Substitutions in a minibinder against Pfl01_4965

The starting design was a 75-residue helical minibinder, modelled against the strands and neighbouring loops of the UPF0250 protein Pfl01_4965 from Pseudomonas fluorescens. All structures and effects on binding described here were computed, not measured.

Target sequence: MTDTEVKAPKIEFPQVDYPVKVISDTGVGNKDKIIDIVKKHARINDERVDERQSSNGKYTTIQLHIVATDQDQLYNINSELRATGFVHMVL

Starting design: SKLTVDDAMDRIVAAYKAGDEYKFVELVVKLNAVLDGEGDFEEEEDFGLPYEALPGMFNEPSLQNAREYAKKAAQ

Co-folded model of the target and the binder:
């Protein structure tokens, strides 16, 4: 049995097809605002944007696929989306 | 019945209010898996994993984002 070697999990960059899942209030124009914010920080595959309402319609979940280049990029995306006031989680 | 996004969001707030960090992280992991289409979870299902073994969810900003949601919703 080898000794355990503790390594922090980390993402190897770049990630060409990195999924970003945004849980927001359902609302007119919210999807477009989310996409605009993410595009400021990352290249998106515009043909692979998924949108789905939650069961009772309260939330809209938007899944984007980005080229993730570094951890700071992901921090900035999360922070700016959160600042909108209508985005609840970015996973 | 299966865990929905609506249920998961509510349960995340409840776990935060109870101070149940393990359940909070577990629910966020389940929510992420539901959104990926990777599994159907029953609402009462428990992972049964130690805290350190829960998937890292990609990165710490995502967990911080979920904590801020729960804090605001708990006010």
């Amino acid at each position: 049995m080898t000794d355990t070697e503790v390594k922090a999990p980390k993402i190897e960059f770049p990630q060409v097809d990195y999924p970003v899942k945004v849980i927001s209030d359902t609302g007119v124009g919210n999807k477009d605002k989310i996409i605009d914010i993410v595009k400021k920080h990352a290249r998106i595959n515009d043909e692979r944007v998924d949108e789905r309402q939650s069961s009772n319609g309260k939330y809209t979940t938007i899944q984007l696929h980005i080229v993730a280049t570094d951890q700071d990029q992901l921090y900035n995306i999360n922070s700016e989306l959160r600042a909108t006031g209508f985005v609840h989680m970015v996973l | 019945s299966k865990l929905t996004v609506d249920d998961a969001m509510d349960r995340i707030v409840a776990a935060y209010k109870a101070g149940d960090e393990y359940k909070f992280v577990e629910l966020v992991v389940k929510l992420n898996a539901v959104l990926d289409g990777e599994g159907d979870f029953e609402e009462e299902e428990d992972f049964g994993l130690p805290y350190e073994a829960l998937p890292g969810m990609f990165n710490e900003p995502s967990l911080q984002n979920a904590r801020e949601y729960a804090k605001k919703a708990a006010q």

Binder M9 and I12 in helix 1, L31 and L35 in helix 2, and A66 in helix 4 covered a hydrophobic strand surface around target I23, M89 and L91. At one edge, binder D6 hydrogen-bonded to the target's S54–N56 loop, while binder N32 and D36 held target K21 by a hydrogen bond and a salt bridge. Helix 4 ran along the target's last strand, with binder P61 resting against target Y75 and N78. Just before that helix, binder N59 hydrogen-bonded to target Y18. Each trial was compared with the parent, meaning the best design up to that point, and all substitutions were in the binder.

Trial 1. D6L+E60F made predicted binding far weaker. The variant could not be placed confidently on the target. Binder E60 had made no steady contact, whereas D6 had hydrogen-bonded to target S54 and the backbone of S55 and N56. A leucine side chain cannot form those bonds, which is a plausible cause, although the two substitutions were not separated.

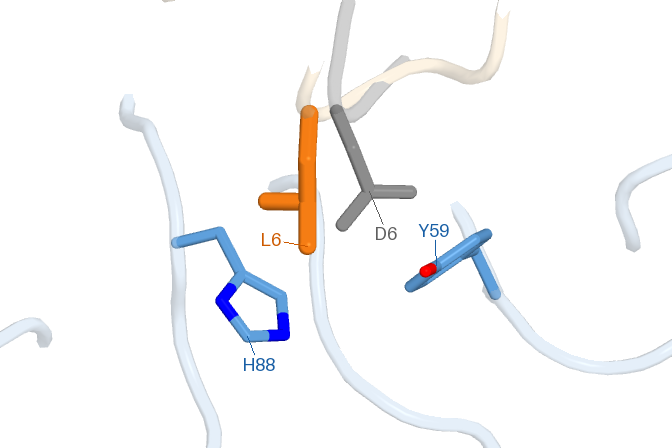
D6L near target Y59 and H88, with the old binder laid onto the new pose, the old side chain in gray, the new one in orange and target residues in blue. Each close-up shows one of several predicted models, with close polar atoms joined by dashes; a bond that most other predictions lack is treated as absent in the text.

Trial 2. D6N+K72N left predicted binding about the same, and the parent was kept. Binder N6 hydrogen-bonded to target S54 and N56 and lay against Y59, though the bonds to the loop backbone were gone. Binder N72, in helix 4, only grazed target R82. This suggested that a short polar side chain could serve at position 6 without a negative charge.

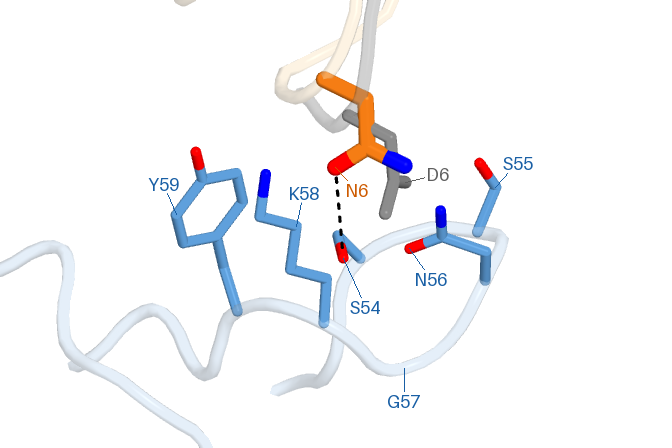
D6N beside the target's S54–K58 loop and Y59.

Trial 3. S62T+E68D was level with the parent by the score and was not carried forward. In helix 4, binder T62 still touched target L91 but lacked serine's hydrogen bond to the backbone of target V90. Binder D68 formed a salt bridge with target R82, which the glutamate had hardly reached. The loss and gain may have cancelled, or both may have mattered little.

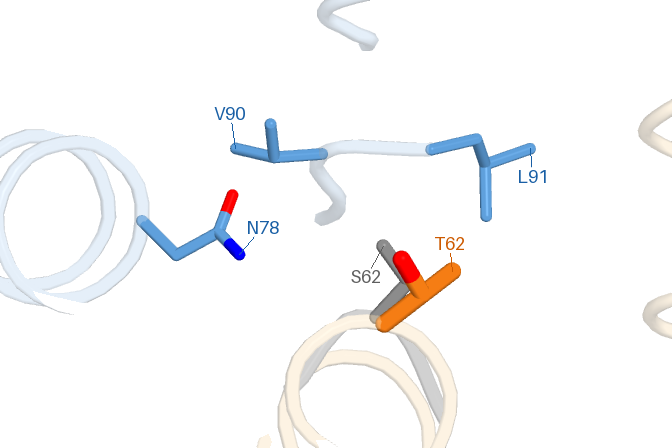
S62T with target N78, V90 and L91.

Trial 4. M9W+M57I gave a far poorer predicted binder, with no reliable pose. Binder M9 had fitted among target I23, Y59 and M89, while M57 in helix 3 had only brushed target L91. Crowding by a rigid indole in place of the flexible methionine at position 9 seemed the likelier explanation, but an effect of isoleucine on helix 3 could not be excluded.

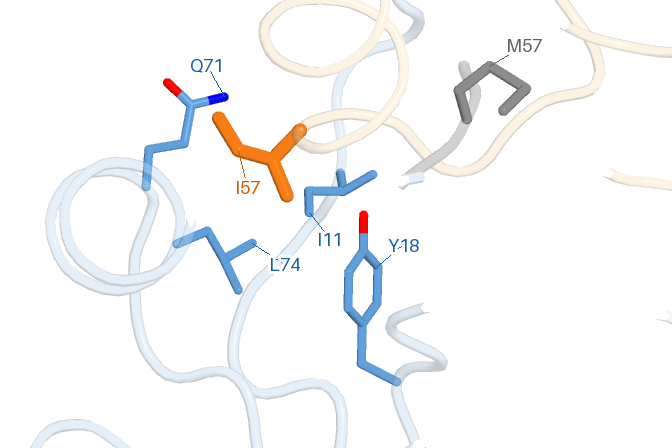
M57I near target I11, Y18, Q71 and L74, with the old binder laid onto the new pose.

Trial 5. With Y16F+Y69F, expected affinity was essentially unchanged, so the parent stayed. Binder position 16 had no steady target contact with either residue. Binder F69 gave up the hydrogen bond to target Y59 but kept its ring against target H88 and M89. The hydroxyl therefore appeared dispensable.

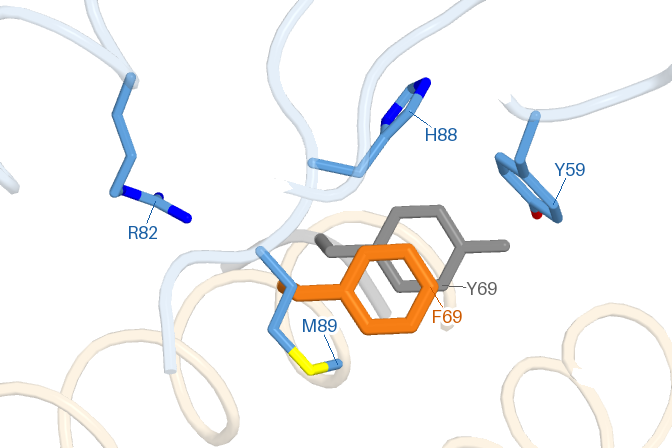
Y69F with target Y59, R82, H88 and M89.

Trial 6. L35W+F58L was inferior by the score. Binder W35 kept leucine's contacts with target K21, I23 and T61, reached V22 and L91, and hydrogen-bonded to T61. However, binder loop position 58 came away from target L91, and packing was lost between binder D36 and target K21 and between binder N65 and target M89. The larger ring may have gained its contacts at the expense of the surrounding fit.

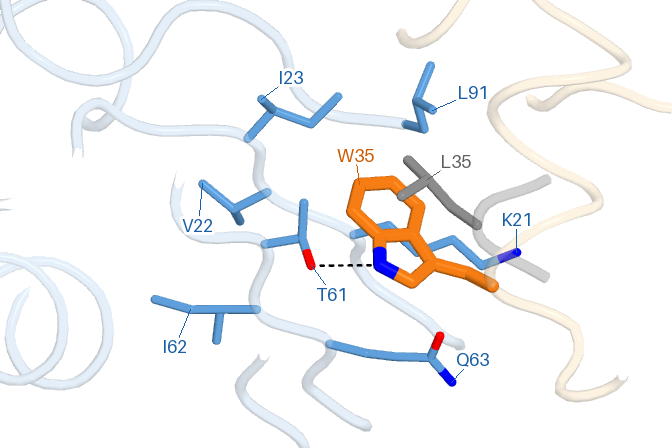
L35W among target K21, V22, I23, T61 and L91.

Trial 7. N59P+S62A+N65S was expected to enhance affinity and became the parent. Binder P59 traded the hydrogen bond to target Y18 for contact with target I11. Binder A62 stayed against target L91 without serine's backbone bond, while S65 kept its position's bond to the target V90 backbone and packed against V90 instead of M89. Binder P61 gained contact with target Q71 and L74 and a backbone hydrogen bond to N78. Smaller side chains may have let helix 4 settle closer, but no single substitution could be credited.

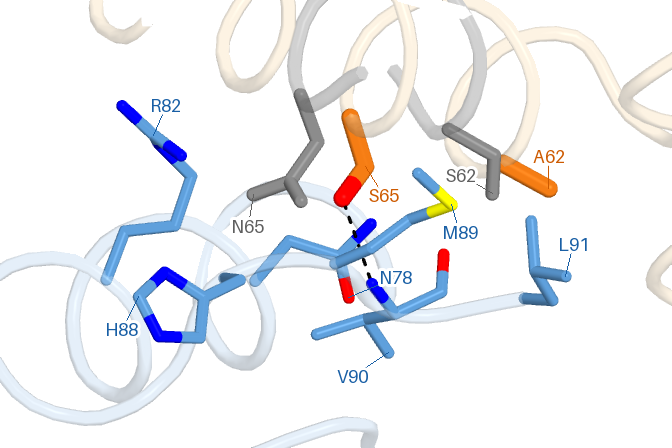
N65S and S62A facing target N78, M89, V90 and L91.

Trial 8. Predicted binding was far weaker after D6Y+M9V+D36Y+P61L, and no confident placement emerged. The set removed the aspartate that bound the target's S54–N56 loop and the one that paired with target K21. It also shortened the side chain reaching target I23 and M89 and replaced the proline against target L74 and Y75. With so much of the interface altered, the loss could not be assigned to one site.

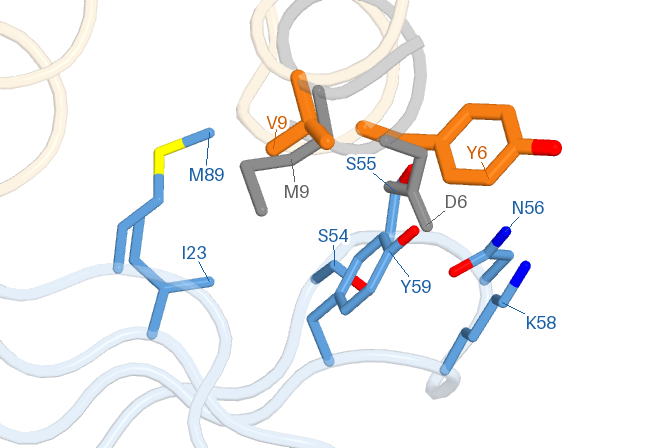
D6Y and M9V with target I23, S54, N56, Y59 and M89.

Trial 9. V34I+P59N produced a better predicted binder, and both substitutions were carried forward. Binder N59 recovered the hydrogen bond to target Y18 while retaining contact with target I11. In helix 2, binder I34 just reached target R52, and N32 gained contact with target L91. The restored bond may have helped, and proline at 59 was apparently not needed to sustain the earlier gain.

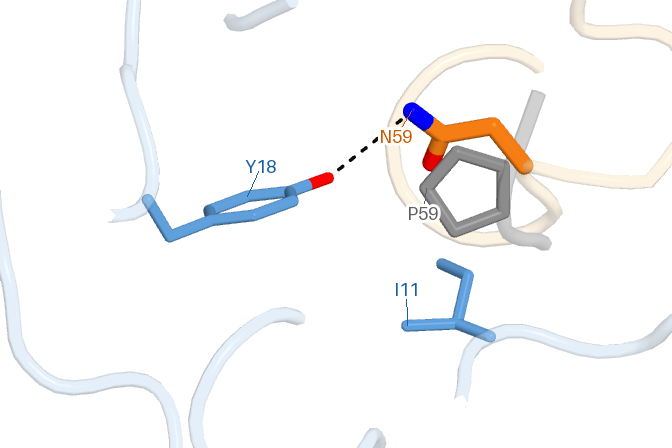
P59N with target I11 and Y18.

Trial 10. D7K+P55L+F58I+A62S was superior by the score and replaced the parent. Binder positions 7 and 55, in helices 1 and 3, had no steady target contact before or after. Binder I58 lost phenylalanine's faint contacts with target A8, P9 and I11, and S62 lay against target L91 as alanine had. The contacts did not explain the improvement.

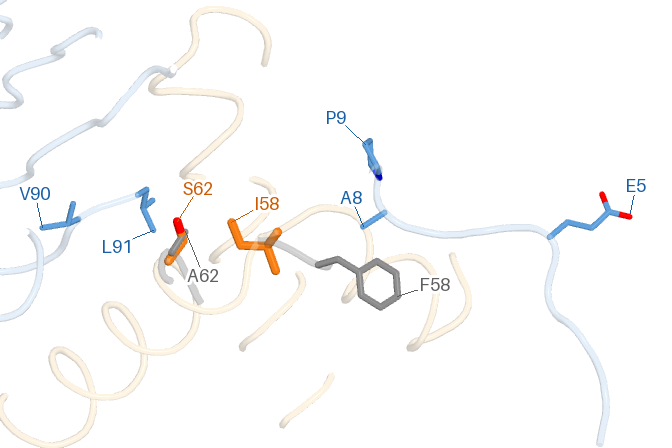
A62S and F58I with target E5, A8, P9, V90 and L91.

Trial 11. N59M made predicted binding slightly stronger and was carried forward. This binder loop residue lost its hydrogen bond to target Y18, stayed against target I11 and extended to target Q71. As the only substitution, it accounted for the small gain. Packing by a longer, flexible, nonpolar side chain seemed to be worth a little more here than the hydrogen bond.

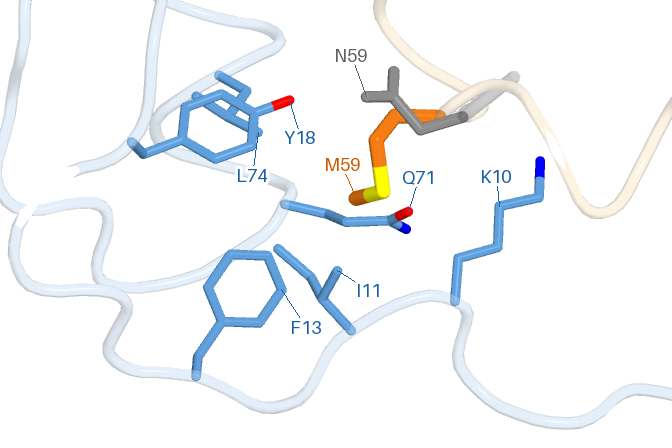
N59M among target I11, F13, Y18, Q71 and L74.

Trial 12. G56E had no clear effect on expected affinity and was not kept. The glycine in binder helix 3 had scarcely met target K10. The glutamate formed a salt bridge with target K7 but also came close to the like charge of target E5. Attraction and repulsion may have balanced, and exposed ion pairs often contribute little in any case.

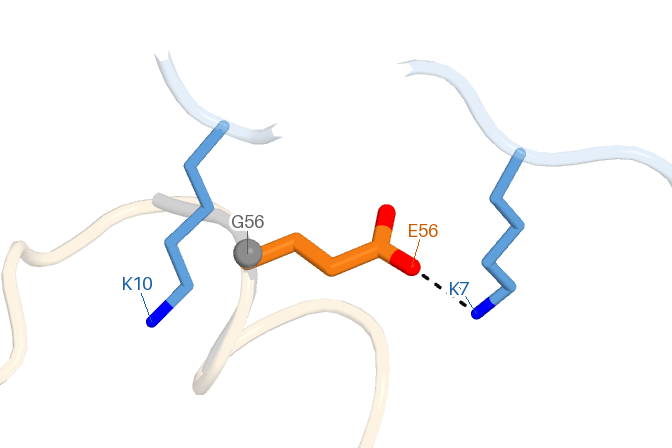
G56E with target K7 and K10.

Trial 13. M59N+P61L+E68D was about as good a predicted binder as the parent, which was retained. Binder N59 again hydrogen-bonded to target Y18. Binder L61 lay against target I11, L74, Y75 and N78 but lacked the backbone hydrogen bond to N78, and binder D68 touched target R82 without the salt bridge that E68 made in this parent. Leucine thus seemed tolerable at 61, making it an unlikely sole cause of the loss in trial 8.

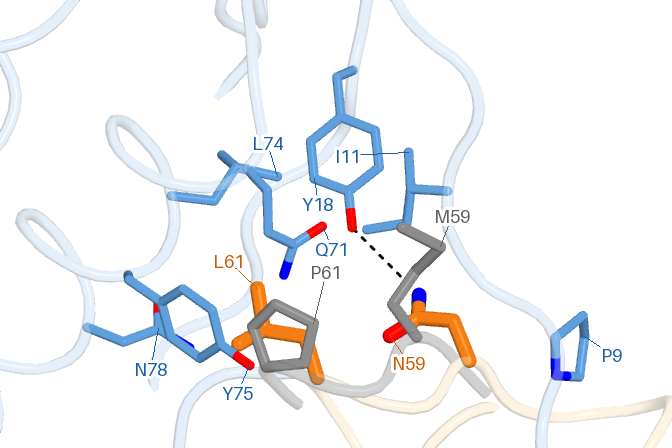
P61L and M59N with target I11, Y18, Q71, L74, Y75 and N78.

Trial 14. M9V+N32V+L35H+A66W was expected to reduce affinity sharply. No dependable pose was obtained, so only the old contacts could be read. Binder V32 could not replace asparagine's hydrogen bond to target K21, and H35 put a polar ring where leucine had covered target I23. Of the substituted residues facing target M89, one became shorter and the other much larger. Together these changes probably spoiled the fit to the hydrophobic strands.

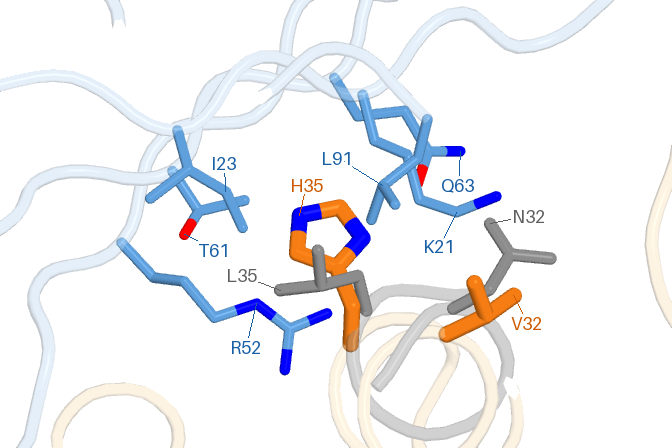
L35H and N32V with target K21, I23, R52, T61 and L91.

Trial 15. After D6T+G56Y+M59E+S62F, predicted binding was about unchanged, and the parent stood. Binder T6 lost aspartate's hydrogen bonds and only skimmed the target's S54–N56 loop. Elsewhere, binder Y56 rested on target K10, binder E59 hydrogen-bonded to the backbone of target K10 and I11, and binder F62 reached target Y18, L74 and V90 as well as L91. These additions may have offset a loss at position 6.

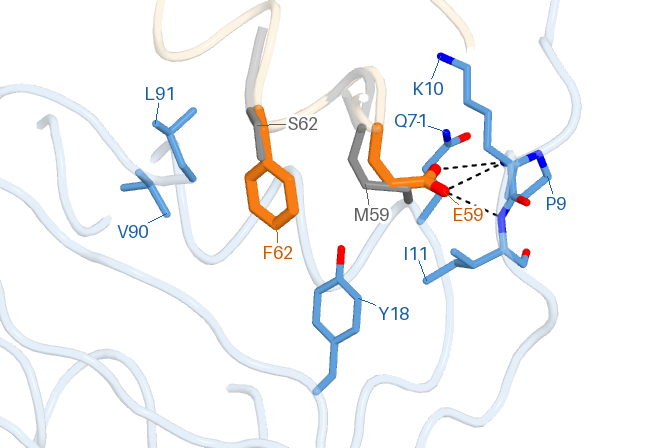
M59E and S62F with target K10, I11, Y18, V90 and L91.

Trial 16. M59N+S62T yielded a poorer predicted binder. Binder N59 regained its bond to target Y18 and T62 stayed on target L91, but binder P61 lost its packing against target Q71, L74 and Y75. Undoing trial 11 should have cost only a little, so the branched threonine may have added to the loss by shifting the start of helix 4. Any such effect depended on context, since S62T had been tolerated in trial 3.

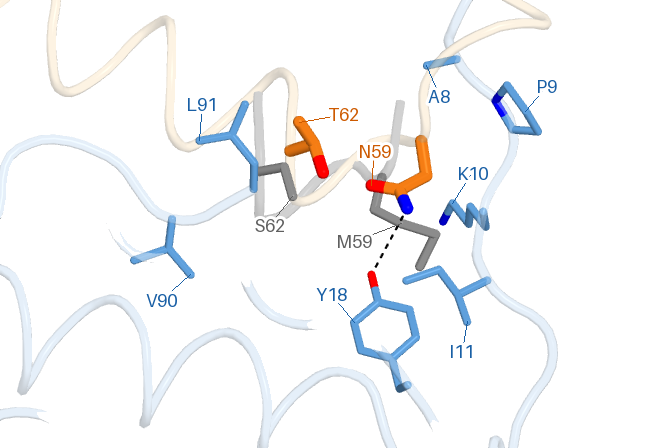
M59N and S62T with target I11, Y18, V90 and L91.

Trial 17. V5H+D6Q+L35W+P61Y was far inferior by the score. Binder H5 and Q6 both lost touch with target S54, and the hydrogen bonds to that loop disappeared. Binder W35 left target K21 and I23 and lay against D50, R52, T61 and Q63. Target K21 lost its salt bridge to binder D36 and bonded to the backbone of binder N32 instead of its side chain. Binder Y61 gained a hydrogen bond to target Y18, which apparently could not make up for the disruption around helices 1 and 2.

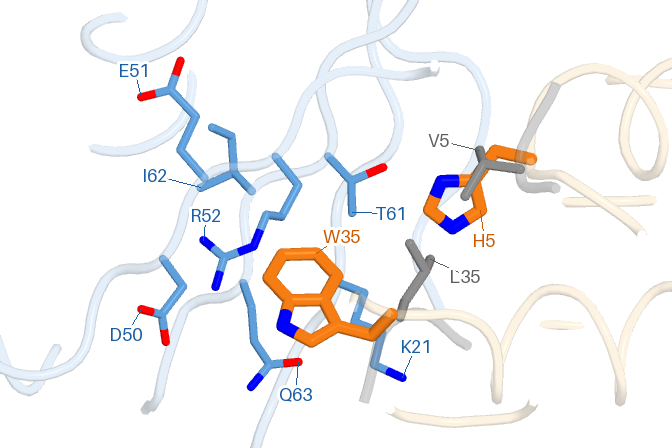
L35W and V5H with target K21, D50, R52, T61 and Q63.

Trial 18. L35W+A66I weakened predicted binding greatly. Binder W35 kept leucine's packing partners, added target V22, Q63 and L91, and hydrogen-bonded to Q63, but lost the backbone bond to target R52. Binder I66 reached target L91 as well as M89. Meanwhile, binder V5 and D6 lost some of their contacts with the target's S54–N56 loop. Extra bulk at the centre may have wedged the binder out of its preferred position.

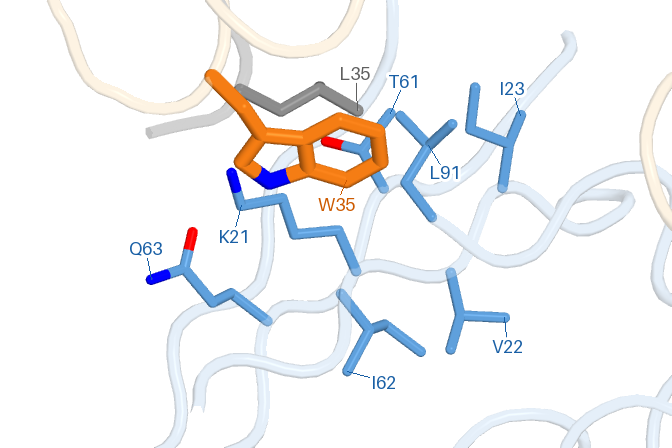
L35W with target K21, V22, I23, T61, Q63 and L91.

Trial 19. D6Y+E68Y was expected to reduce affinity and was not carried forward. Binder Y6 leaned on target Y59 and made none of aspartate's hydrogen bonds to the adjacent loop, while binder Y68 touched target R82 but could not form a salt bridge. Position 6 seemed the likelier cause, because the same salt bridge had been lost in trial 13 without a net penalty.

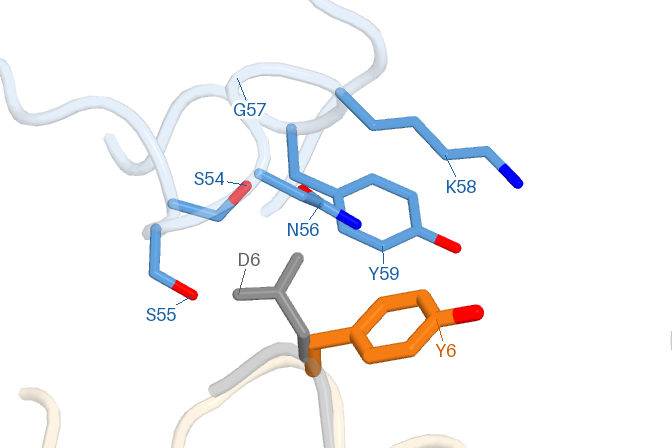
D6Y beside the target's S54–K58 loop and Y59.

The best design overall was the one from trial 11, which differed from the start by D7K+V34I+P55L+F58I+N59M+N65S. Its predicted binding was far stronger than that of the starting design, and its interface was modelled with confidence.

Final design: SKLTVDKAMDRIVAAYKAGDEYKFVELVVKLNAILDGEGDFEEEEDFGLPYEALLGMIMEPSLQSAREYAKKAAQ

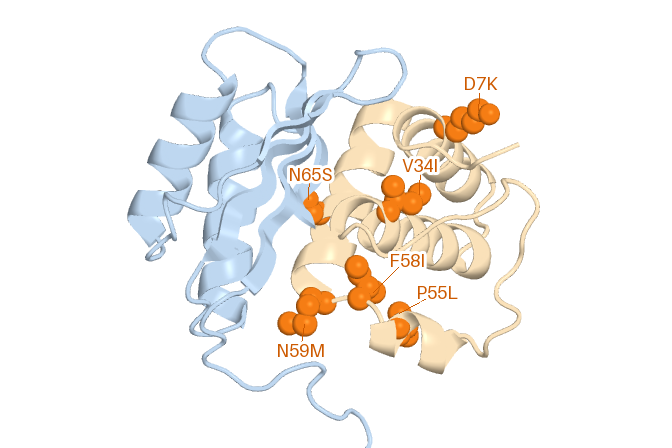
The whole final complex, with the target in pale blue, the binder in pale orange and the side chains that differ from the start as orange spheres.

The predictions favored a closely fitted hydrophobic centre over target I23, M89 and L91, supplied by the medium-sized side chains of binder M9, L31 and L35 and the small A66. Around it they favored polar anchors: a short hydrogen-bonding residue at binder position 6, aspartate or asparagine, for the target's S54–N56 loop, and binder N32 and D36 for target K21.

Along helix 4, the favored arrangement had a small serine at binder position 65 bonded to the target V90 backbone, binder S62 against target L91, and binder P61 seated on target Q71, L74 and Y75. Methionine at binder position 59, spanning target I11 and Q71, was slightly preferred to asparagine. An aromatic ring at binder position 69 covered target H88 and M89 with or without its hydroxyl, and added salt bridges at the rim brought no clear predicted benefit.

The predictions argued against tryptophan or valine at binder position 9, tryptophan or histidine at 35, larger residues at 66, and leucine, glutamine or tyrosine at 6. Each appeared only in poorer predicted binders, though always alongside other substitutions. Keeping the centre compact and the polar anchors engaged was favored over adding contacts there with larger side chains.